Mutating a nanobody against a Schinkia azotoformans protein

The target was a copper amine oxidase N-terminal domain-containing protein from Schinkia azotoformans.

Target sequence: ITTDKEDYYLIEDPLRTVYVNNDKVTFSRNPVIAKDYTFVPYKLTFLIFGLNAEWDKGNNKIIAIKDEQRLEIEIGSNIAYYNNKEIEMEVPAQVMDSEVIVPIEWISKLFNKTVDKEIGTNSVYITL

Starting nanobody, numbered sequentially rather than by an antibody scheme: EVQLVESGGGLVQAGGSLRLSCVASGIDIADHVMAWYRQPPGNERDWVATIIKRNLQYADSVKGRFTVSRDNAKNTLYLQMNSLEPEDTATYYCWDFDIDIWGQGTLVTVSS

Computed backbone of the complex, before any changes:
């Protein structure tokens, strides 16, 4: 994919697994890897962090809400808005097979959660 | 037929407690990602709580007062609601993310 900053390749990795507090979490598709980020479907990803997320197809955005917190991600763009403040998304969200996939490590760090990767598999461990 | 059926709603005074049940039939919910939502009268449906395996997440407005749990033997998801406030008045819905189905809802009315 191409961003405002650099090009990189998307690679499907059926062996990479996401764990949340050491419990395996199964997504509806195999993870997609780009620039050290693990891309997984958006809706379960945001549910993991307690956000209700919807795809606004008309405006090409994901809008994720928890109480007064609001995250808006422009799909295919490095631009996101967190509580109405513009922030940089290092690797943009993508549409793949009619579903939006998002970089779960970036999202985890935005919400101040610990992310570790397993040596060898690069499976992602998120501590909530 | 796969169904989620909520029950346990009713009229309760502020400060009281209710326990909502969501009984699943036609499918085993043991490892499913499930959530409770609520719809206040005249408003949009709001997220309340999510269960992912042993991981629980709550909306800030209910954290510390509500507890989600699951009884695999009864194929049932629960929402224990304590210290109820009038603003908790809503129809409460159970949602199974894995199969994308909703229950029909159970009404909770909290009077002051």

All structures and binding outcomes described here were computed, and none was measured.

The first step mutated Arg54 to Gly in the nanobody's CDR2, where the arginine formed a salt bridge with target Asp23. Predicted affinity fell far below that of the starting design, which remained the parent. The variant could not be placed on the target with any confidence. Glycine removes the charged side chain and makes the backbone more flexible, and either effect may have contributed.

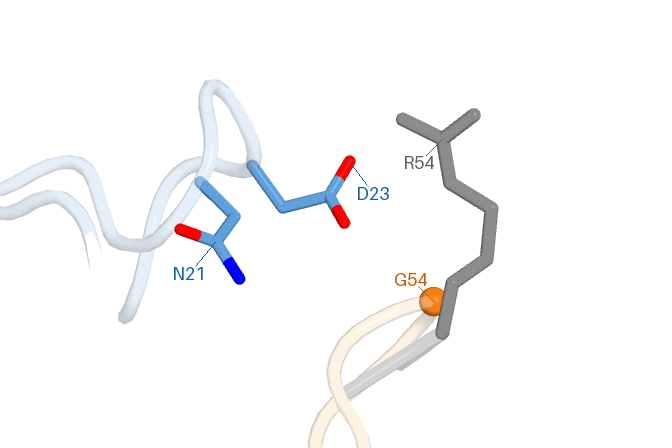
Arg54 to Gly near target Asn21 and Asp23, with the old side chain in gray, the new residue in orange and the target's residues in blue. Only one of the repeated predictions is pictured each time, with dashes for its possible hydrogen bonds; the text follows the consensus of the predictions, so the two can differ.

Next came Asp28 to Ser, at a CDR1 position with no lasting contact to the target. The predicted consequence was essentially unchanged binding, and the mutation was set aside. Serine did not engage the target either. Elsewhere, binder Arg54 gained a backbone hydrogen bond to target Asp23, binder Asn55 lost its bond to target Asn21, and binder Lys63 approached the like-charged target Lys66.

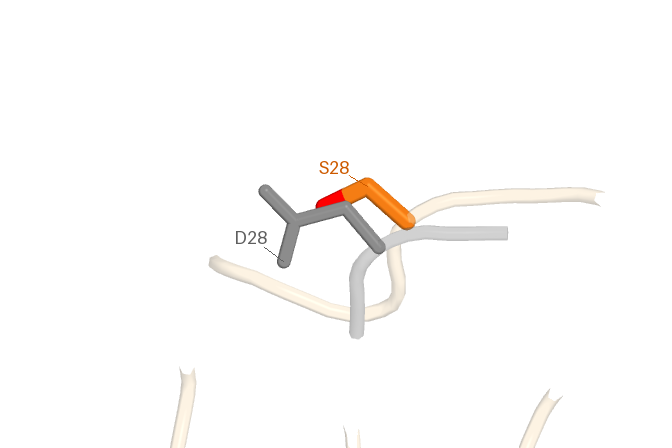
Asp28 to Ser, with no target residue near enough to be drawn.

Ala59 to Ser altered a CDR2 residue that only grazed target Asp67. Incorporating it left computed affinity about the same, so the parent stood. The serine made the same marginal contact, and its hydroxyl apparently found no useful partner.

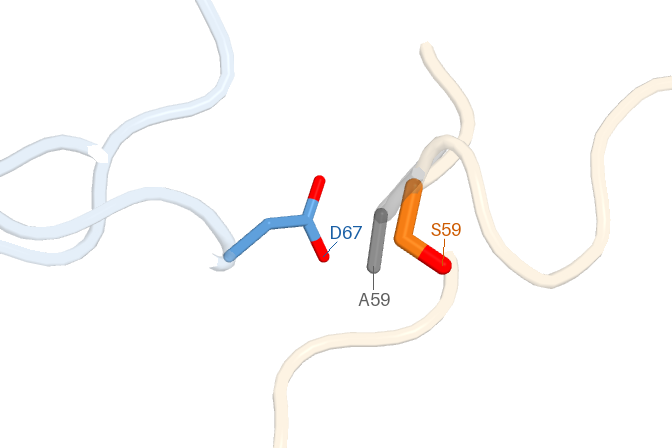
Ala59 to Ser beside target Asp67.

The following step paired Tyr58 to Arg in CDR2 with Phe97 to Tyr in CDR3. Tyr58 had brushed target Lys66, while Phe97 lay against the target's helical residues Lys43, Leu44 and Leu47. The double mutant was predicted to bind much as before, and neither mutation was kept. Arg58 had no stable contact. Tyr97 retained Leu44 but exchanged Lys43 and Leu47 for hydrogen bonds to the side chain and backbone of target Ser28, and binder Trp47 picked up target Asn52. Polar gains may have offset lost packing, though the two mutations could not be judged separately.

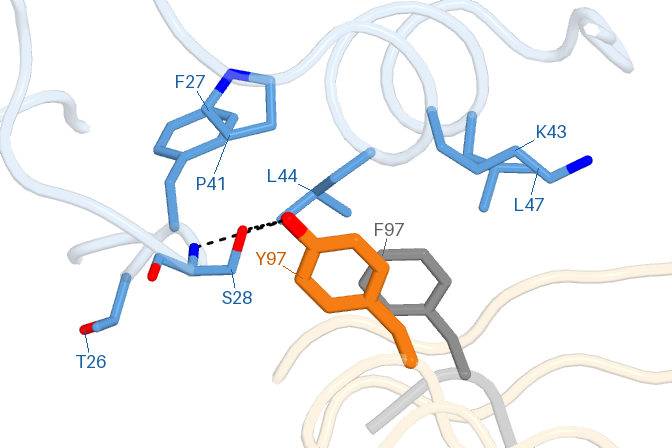
Phe97 to Tyr among target residues including Ser28, Lys43, Leu44 and Leu47.

Val33 to Thr changed a CDR1 side chain that rested on target Leu44. The modelled interaction suffered badly, and the valine stayed. No reliable bound arrangement emerged for the variant. Threonine has nearly the shape of valine, with a hydroxyl in place of a methyl, so the likely cost was putting a polar group against a leucine that could offer it no hydrogen bond.

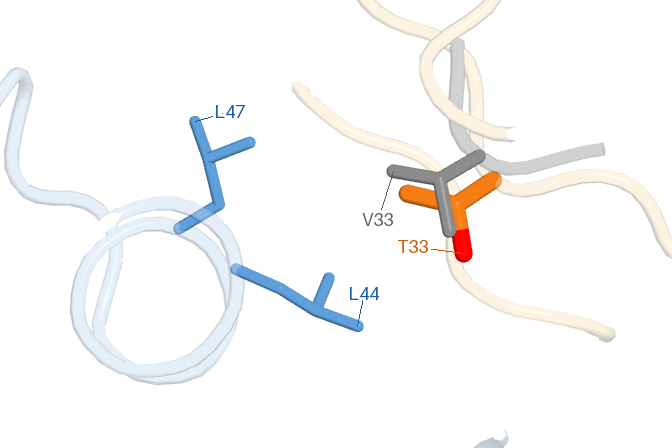
Val33 to Thr next to target Leu44 and Leu47.

Asp28 to Ser was then combined with Asn55 to Thr. Asp28 had no steady partner, whereas Asn55, in CDR2, leaned on target Val20 and hydrogen-bonded to its backbone and to target Asn21. Predicted affinity improved, and the double mutant became the parent. Thr55 kept only the Asn21 bond, but binder Arg54 gained a backbone hydrogen bond to target Asp23, and binder Gln57 bonded to the backbone of target Ile48. Since Ser28 alone had been neutral, Thr55 was the probable source of the gain. Its branched side chain may have settled the loop in a way that helped its neighbours.

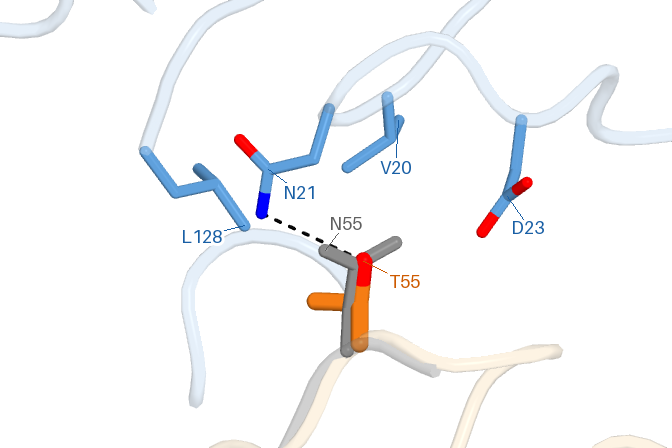
Asn55 to Thr with target Val20, Asn21, Asp23 and Leu128.

On this parent, Arg54 to Tyr replaced the residue that held target Asp23 through both a salt bridge and a backbone hydrogen bond. The consequence was weaker predicted binding, and arginine was retained. Tyr54 preserved only the backbone bond. Binder Thr55 rearranged its contacts with target Val20, Asn21 and Asp23, and binder Asp60 stopped pressing on target Asp67. As with glycine, the loss of a side-chain partner for the Asp23 carboxylate seemed the simplest explanation.

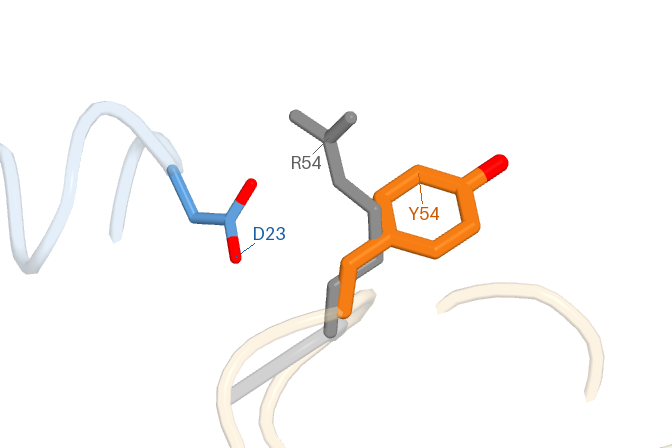
Arg54 to Tyr facing target Asp23.

The next step took Thr55 to Asn, its original identity, along with Ile99 to Thr in CDR3. Thr55 had been hydrogen-bonded to target Asn21, and Ile99 had no persistent contact. The nanobody was now expected to bind less readily, so both mutations were dropped. Asn55 touched target Val20 without bonding to Asn21, and Thr99 remained uninvolved. This agreed with a preference for threonine at position 55, although an indirect cost from Thr99 could not be excluded.

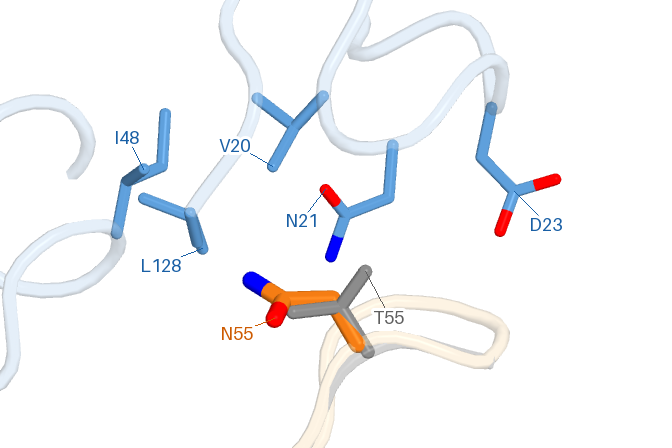
Thr55 to Asn among target residues including Val20, Asn21 and Asp23.

Thr50 to Ala shortened a CDR2 residue that made only glancing contact with target Leu47. Incorporating it boosted predicted affinity, and it was carried into the new parent. Ala50 sat directly against Leu47, as did binder Trp47 and Ile52, with Trp47 also reaching target Asn52. Binder Phe97, meanwhile, lost Leu47. Removing a larger, partly polar side chain probably let this whole hydrophobic face close in on the target helix.

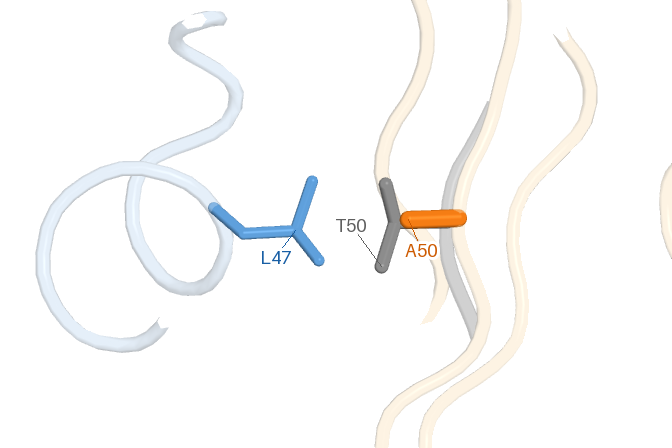
Thr50 to Ala beside target Leu47.

Val33 to Ile added a carbon to the binder side chain lying on target Leu44. The computed interaction suffered, and the parent was unchanged. Isoleucine still met Leu44, so the contacts did not explain the decline. Taken with the threonine result, it suggested a site that needed a nonpolar group and had little room beyond a valine.

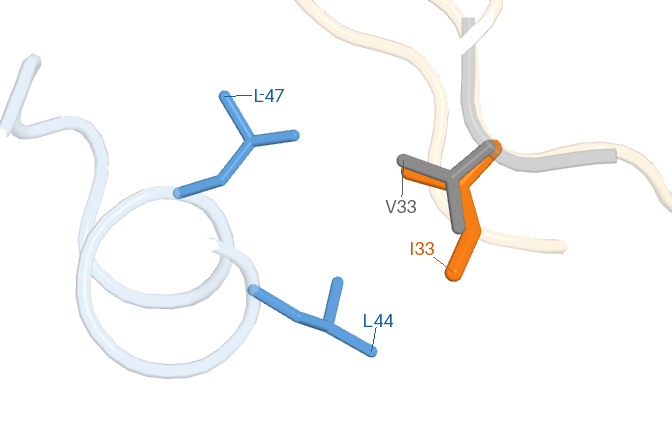
Val33 to Ile with target Leu44 and Leu47.

Arg54 to His again replaced the binder's salt-bridge partner for target Asp23. Predicted affinity showed no real departure from the parent, which kept its arginine. His54 preserved the backbone hydrogen bond, made a side-chain hydrogen bond to Asp23 and lay against it, while binder Thr55 lost its bond to target Asn21. A salt bridge thus appeared dispensable provided that the side chain still engaged the aspartate, which glycine could not do and tyrosine had not done.

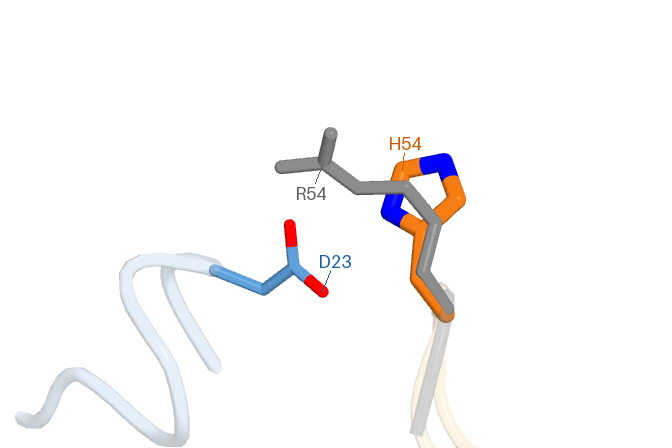
Arg54 to His facing target Asp23.

Tyr58 to Trp and Ala59 to Leu were introduced together in CDR2. Both original residues skimmed target Lys66, and Ala59 also skimmed Asp67. The consequence was greatly weakened binding in the prediction, and the pair was discarded. Trp58 remained marginal, Leu59 pressed on Asp67, and binder Ser61 lost its backbone hydrogen bond to that aspartate. Extra hydrophobic bulk may have disturbed the fit against this charged patch, but the loss could not be assigned to either mutation alone.

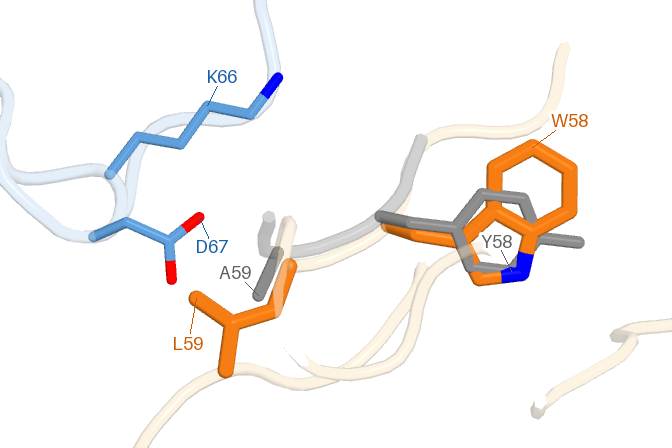
Tyr58 to Trp and Ala59 to Leu near target Lys66 and Asp67.

Phe97 to Met replaced the CDR3 ring that, in this parent, contacted target Lys43 and Leu44. Incorporating methionine raised computed affinity, and this variant became the parent. Met97 kept those contacts and recovered target Leu47, while binder Ile52 extended its packing to target Val25 and Leu44. A slimmer, flexible side chain plausibly fitted the helix more easily than the phenyl ring and allowed the neighbouring surface to seat more closely.

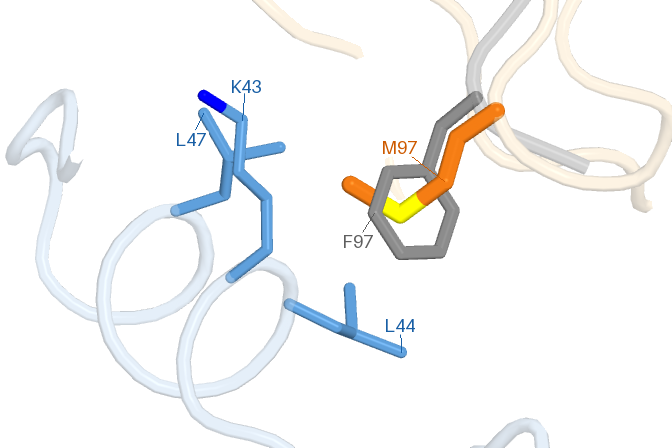
Phe97 to Met against target Lys43, Leu44 and Leu47.

Ile52 to Phe changed the CDR2 residue nestled among target Val25, Leu44, Leu47 and Ile48. The predicted interaction suffered severely, and isoleucine stayed. Phe52 reached only Val25 and had lost the helix altogether. The rigid ring was probably too large or too flat for a recess that suited a branched aliphatic chain, so hydrophobicity alone was not enough.

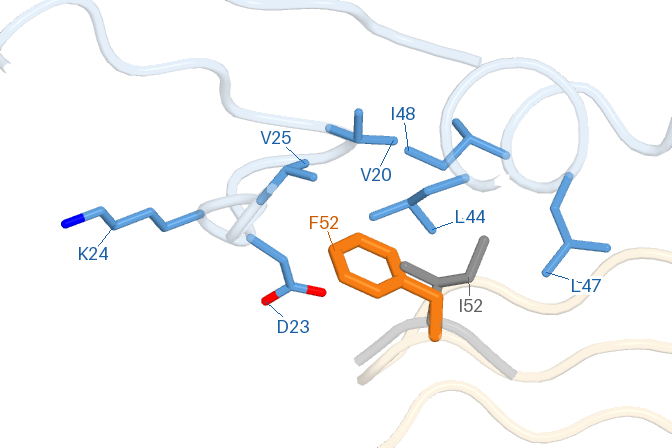
Ile52 to Phe among target residues including Val25, Leu44, Leu47 and Ile48.

Trp95 to Tyr altered a CDR3 residue that lay along target Lys43. The nanobody was predicted to bind about as before, and the tryptophan was retained. Tyr95 had no consistent target contact, and binder framework residue Tyr37 lost its hydrogen bond to target Asn52. Neither interaction seemed to contribute much in this background.

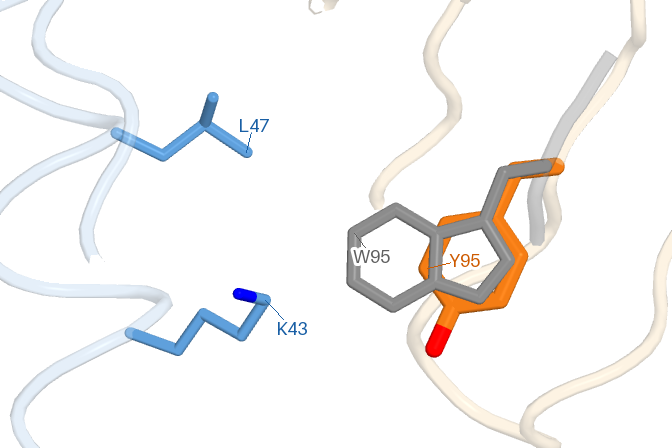
Trp95 to Tyr near target Lys43 and Leu47.

Met97 to His replaced the binder side chain spanning target Lys43, Leu44 and Leu47. Modelled affinity stayed close to that of the parent, which kept methionine. His97 touched only Leu44. Binder Trp47 gained target Leu51, while the hydrogen bonds from binder Tyr37 to target Asn52 and from the binder Asp60 backbone to target Asp67 disappeared. The contacts did not explain why these losses cost so little. Methionine's advantage may therefore have owed more to shedding the bulk of phenylalanine than to reaching Leu47.

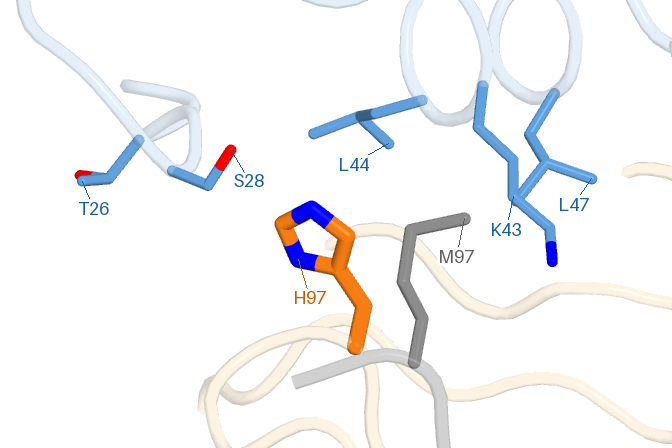
Met97 to His with target residues including Lys43, Leu44 and Leu47.

Arg54 to His was then repeated in the Met97 parent, where arginine still made its salt bridge and backbone hydrogen bond to target Asp23. The predicted consequence was preserved binding, and the parent stood. Histidine again lay against Asp23 and bonded to it through both side chain and backbone, though binder Ile52 lost target Val25. This supported the view that a well-placed hydrogen bond could stand in for the charge pair.

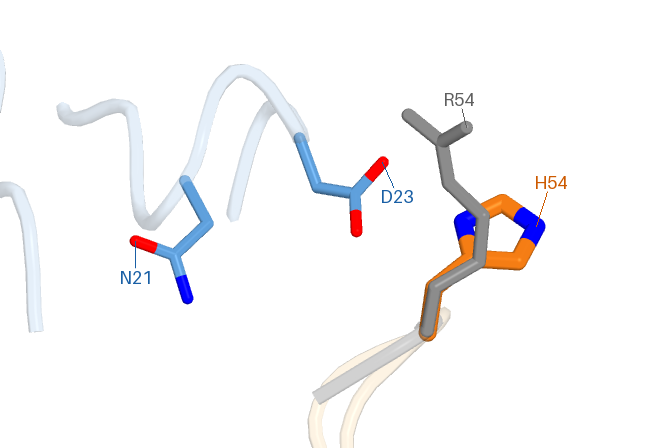
Arg54 to His near target Asn21 and Asp23.

The best design carried Asp28 to Ser, Thr50 to Ala, Asn55 to Thr and Phe97 to Met. It was predicted to bind far better than the starting nanobody, and its interface was modelled with confidence.

Final sequence: EVQLVESGGGLVQAGGSLRLSCVASGISIADHVMAWYRQPPGNERDWVAAIIKRTLQYADSVKGRFTVSRDNAKNTLYLQMNSLEPEDTATYYCWDMDIDIWGQGTLVTVSS

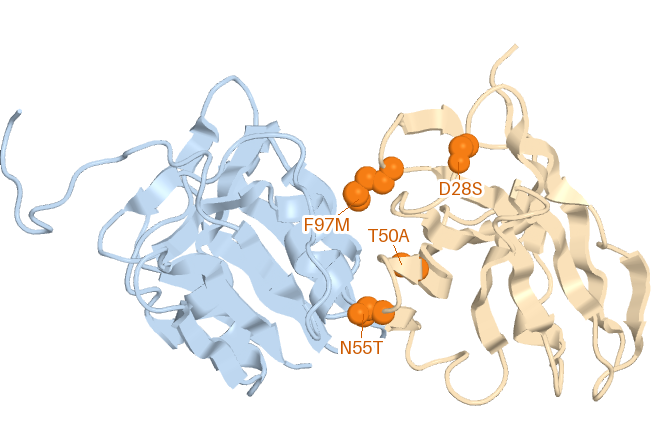
The whole final complex, with the target in pale blue, the nanobody in pale orange and the side chains that differ from the start as orange spheres.

Overall, the predictions favored a compact, closely fitted nonpolar surface against the target helix bearing Leu44, Leu47 and Ile48. On the binder, that meant valine at 33, alanine at 50 and isoleucine at 52, with framework Trp47 packed alongside. Methionine suited position 97, and histidine did about as well. At the target loop containing Asn21 and Asp23, the predictions favored threonine at binder position 55 and a side chain at 54 that bonded to the aspartate, either arginine or histidine. Binder Lys53, Gln57, Asp60 and Ser61 supplied further polar contacts but were never mutated, while positions 28 and 95 tolerated the substitutions tried.

The changes to avoid, by these predictions, were a polar or larger residue at binder position 33, a phenyl ring at 52, a residue at 54 whose side chain left target Asp23 unpartnered, and added bulk at 58 and 59 together, opposite target Lys66 and Asp67.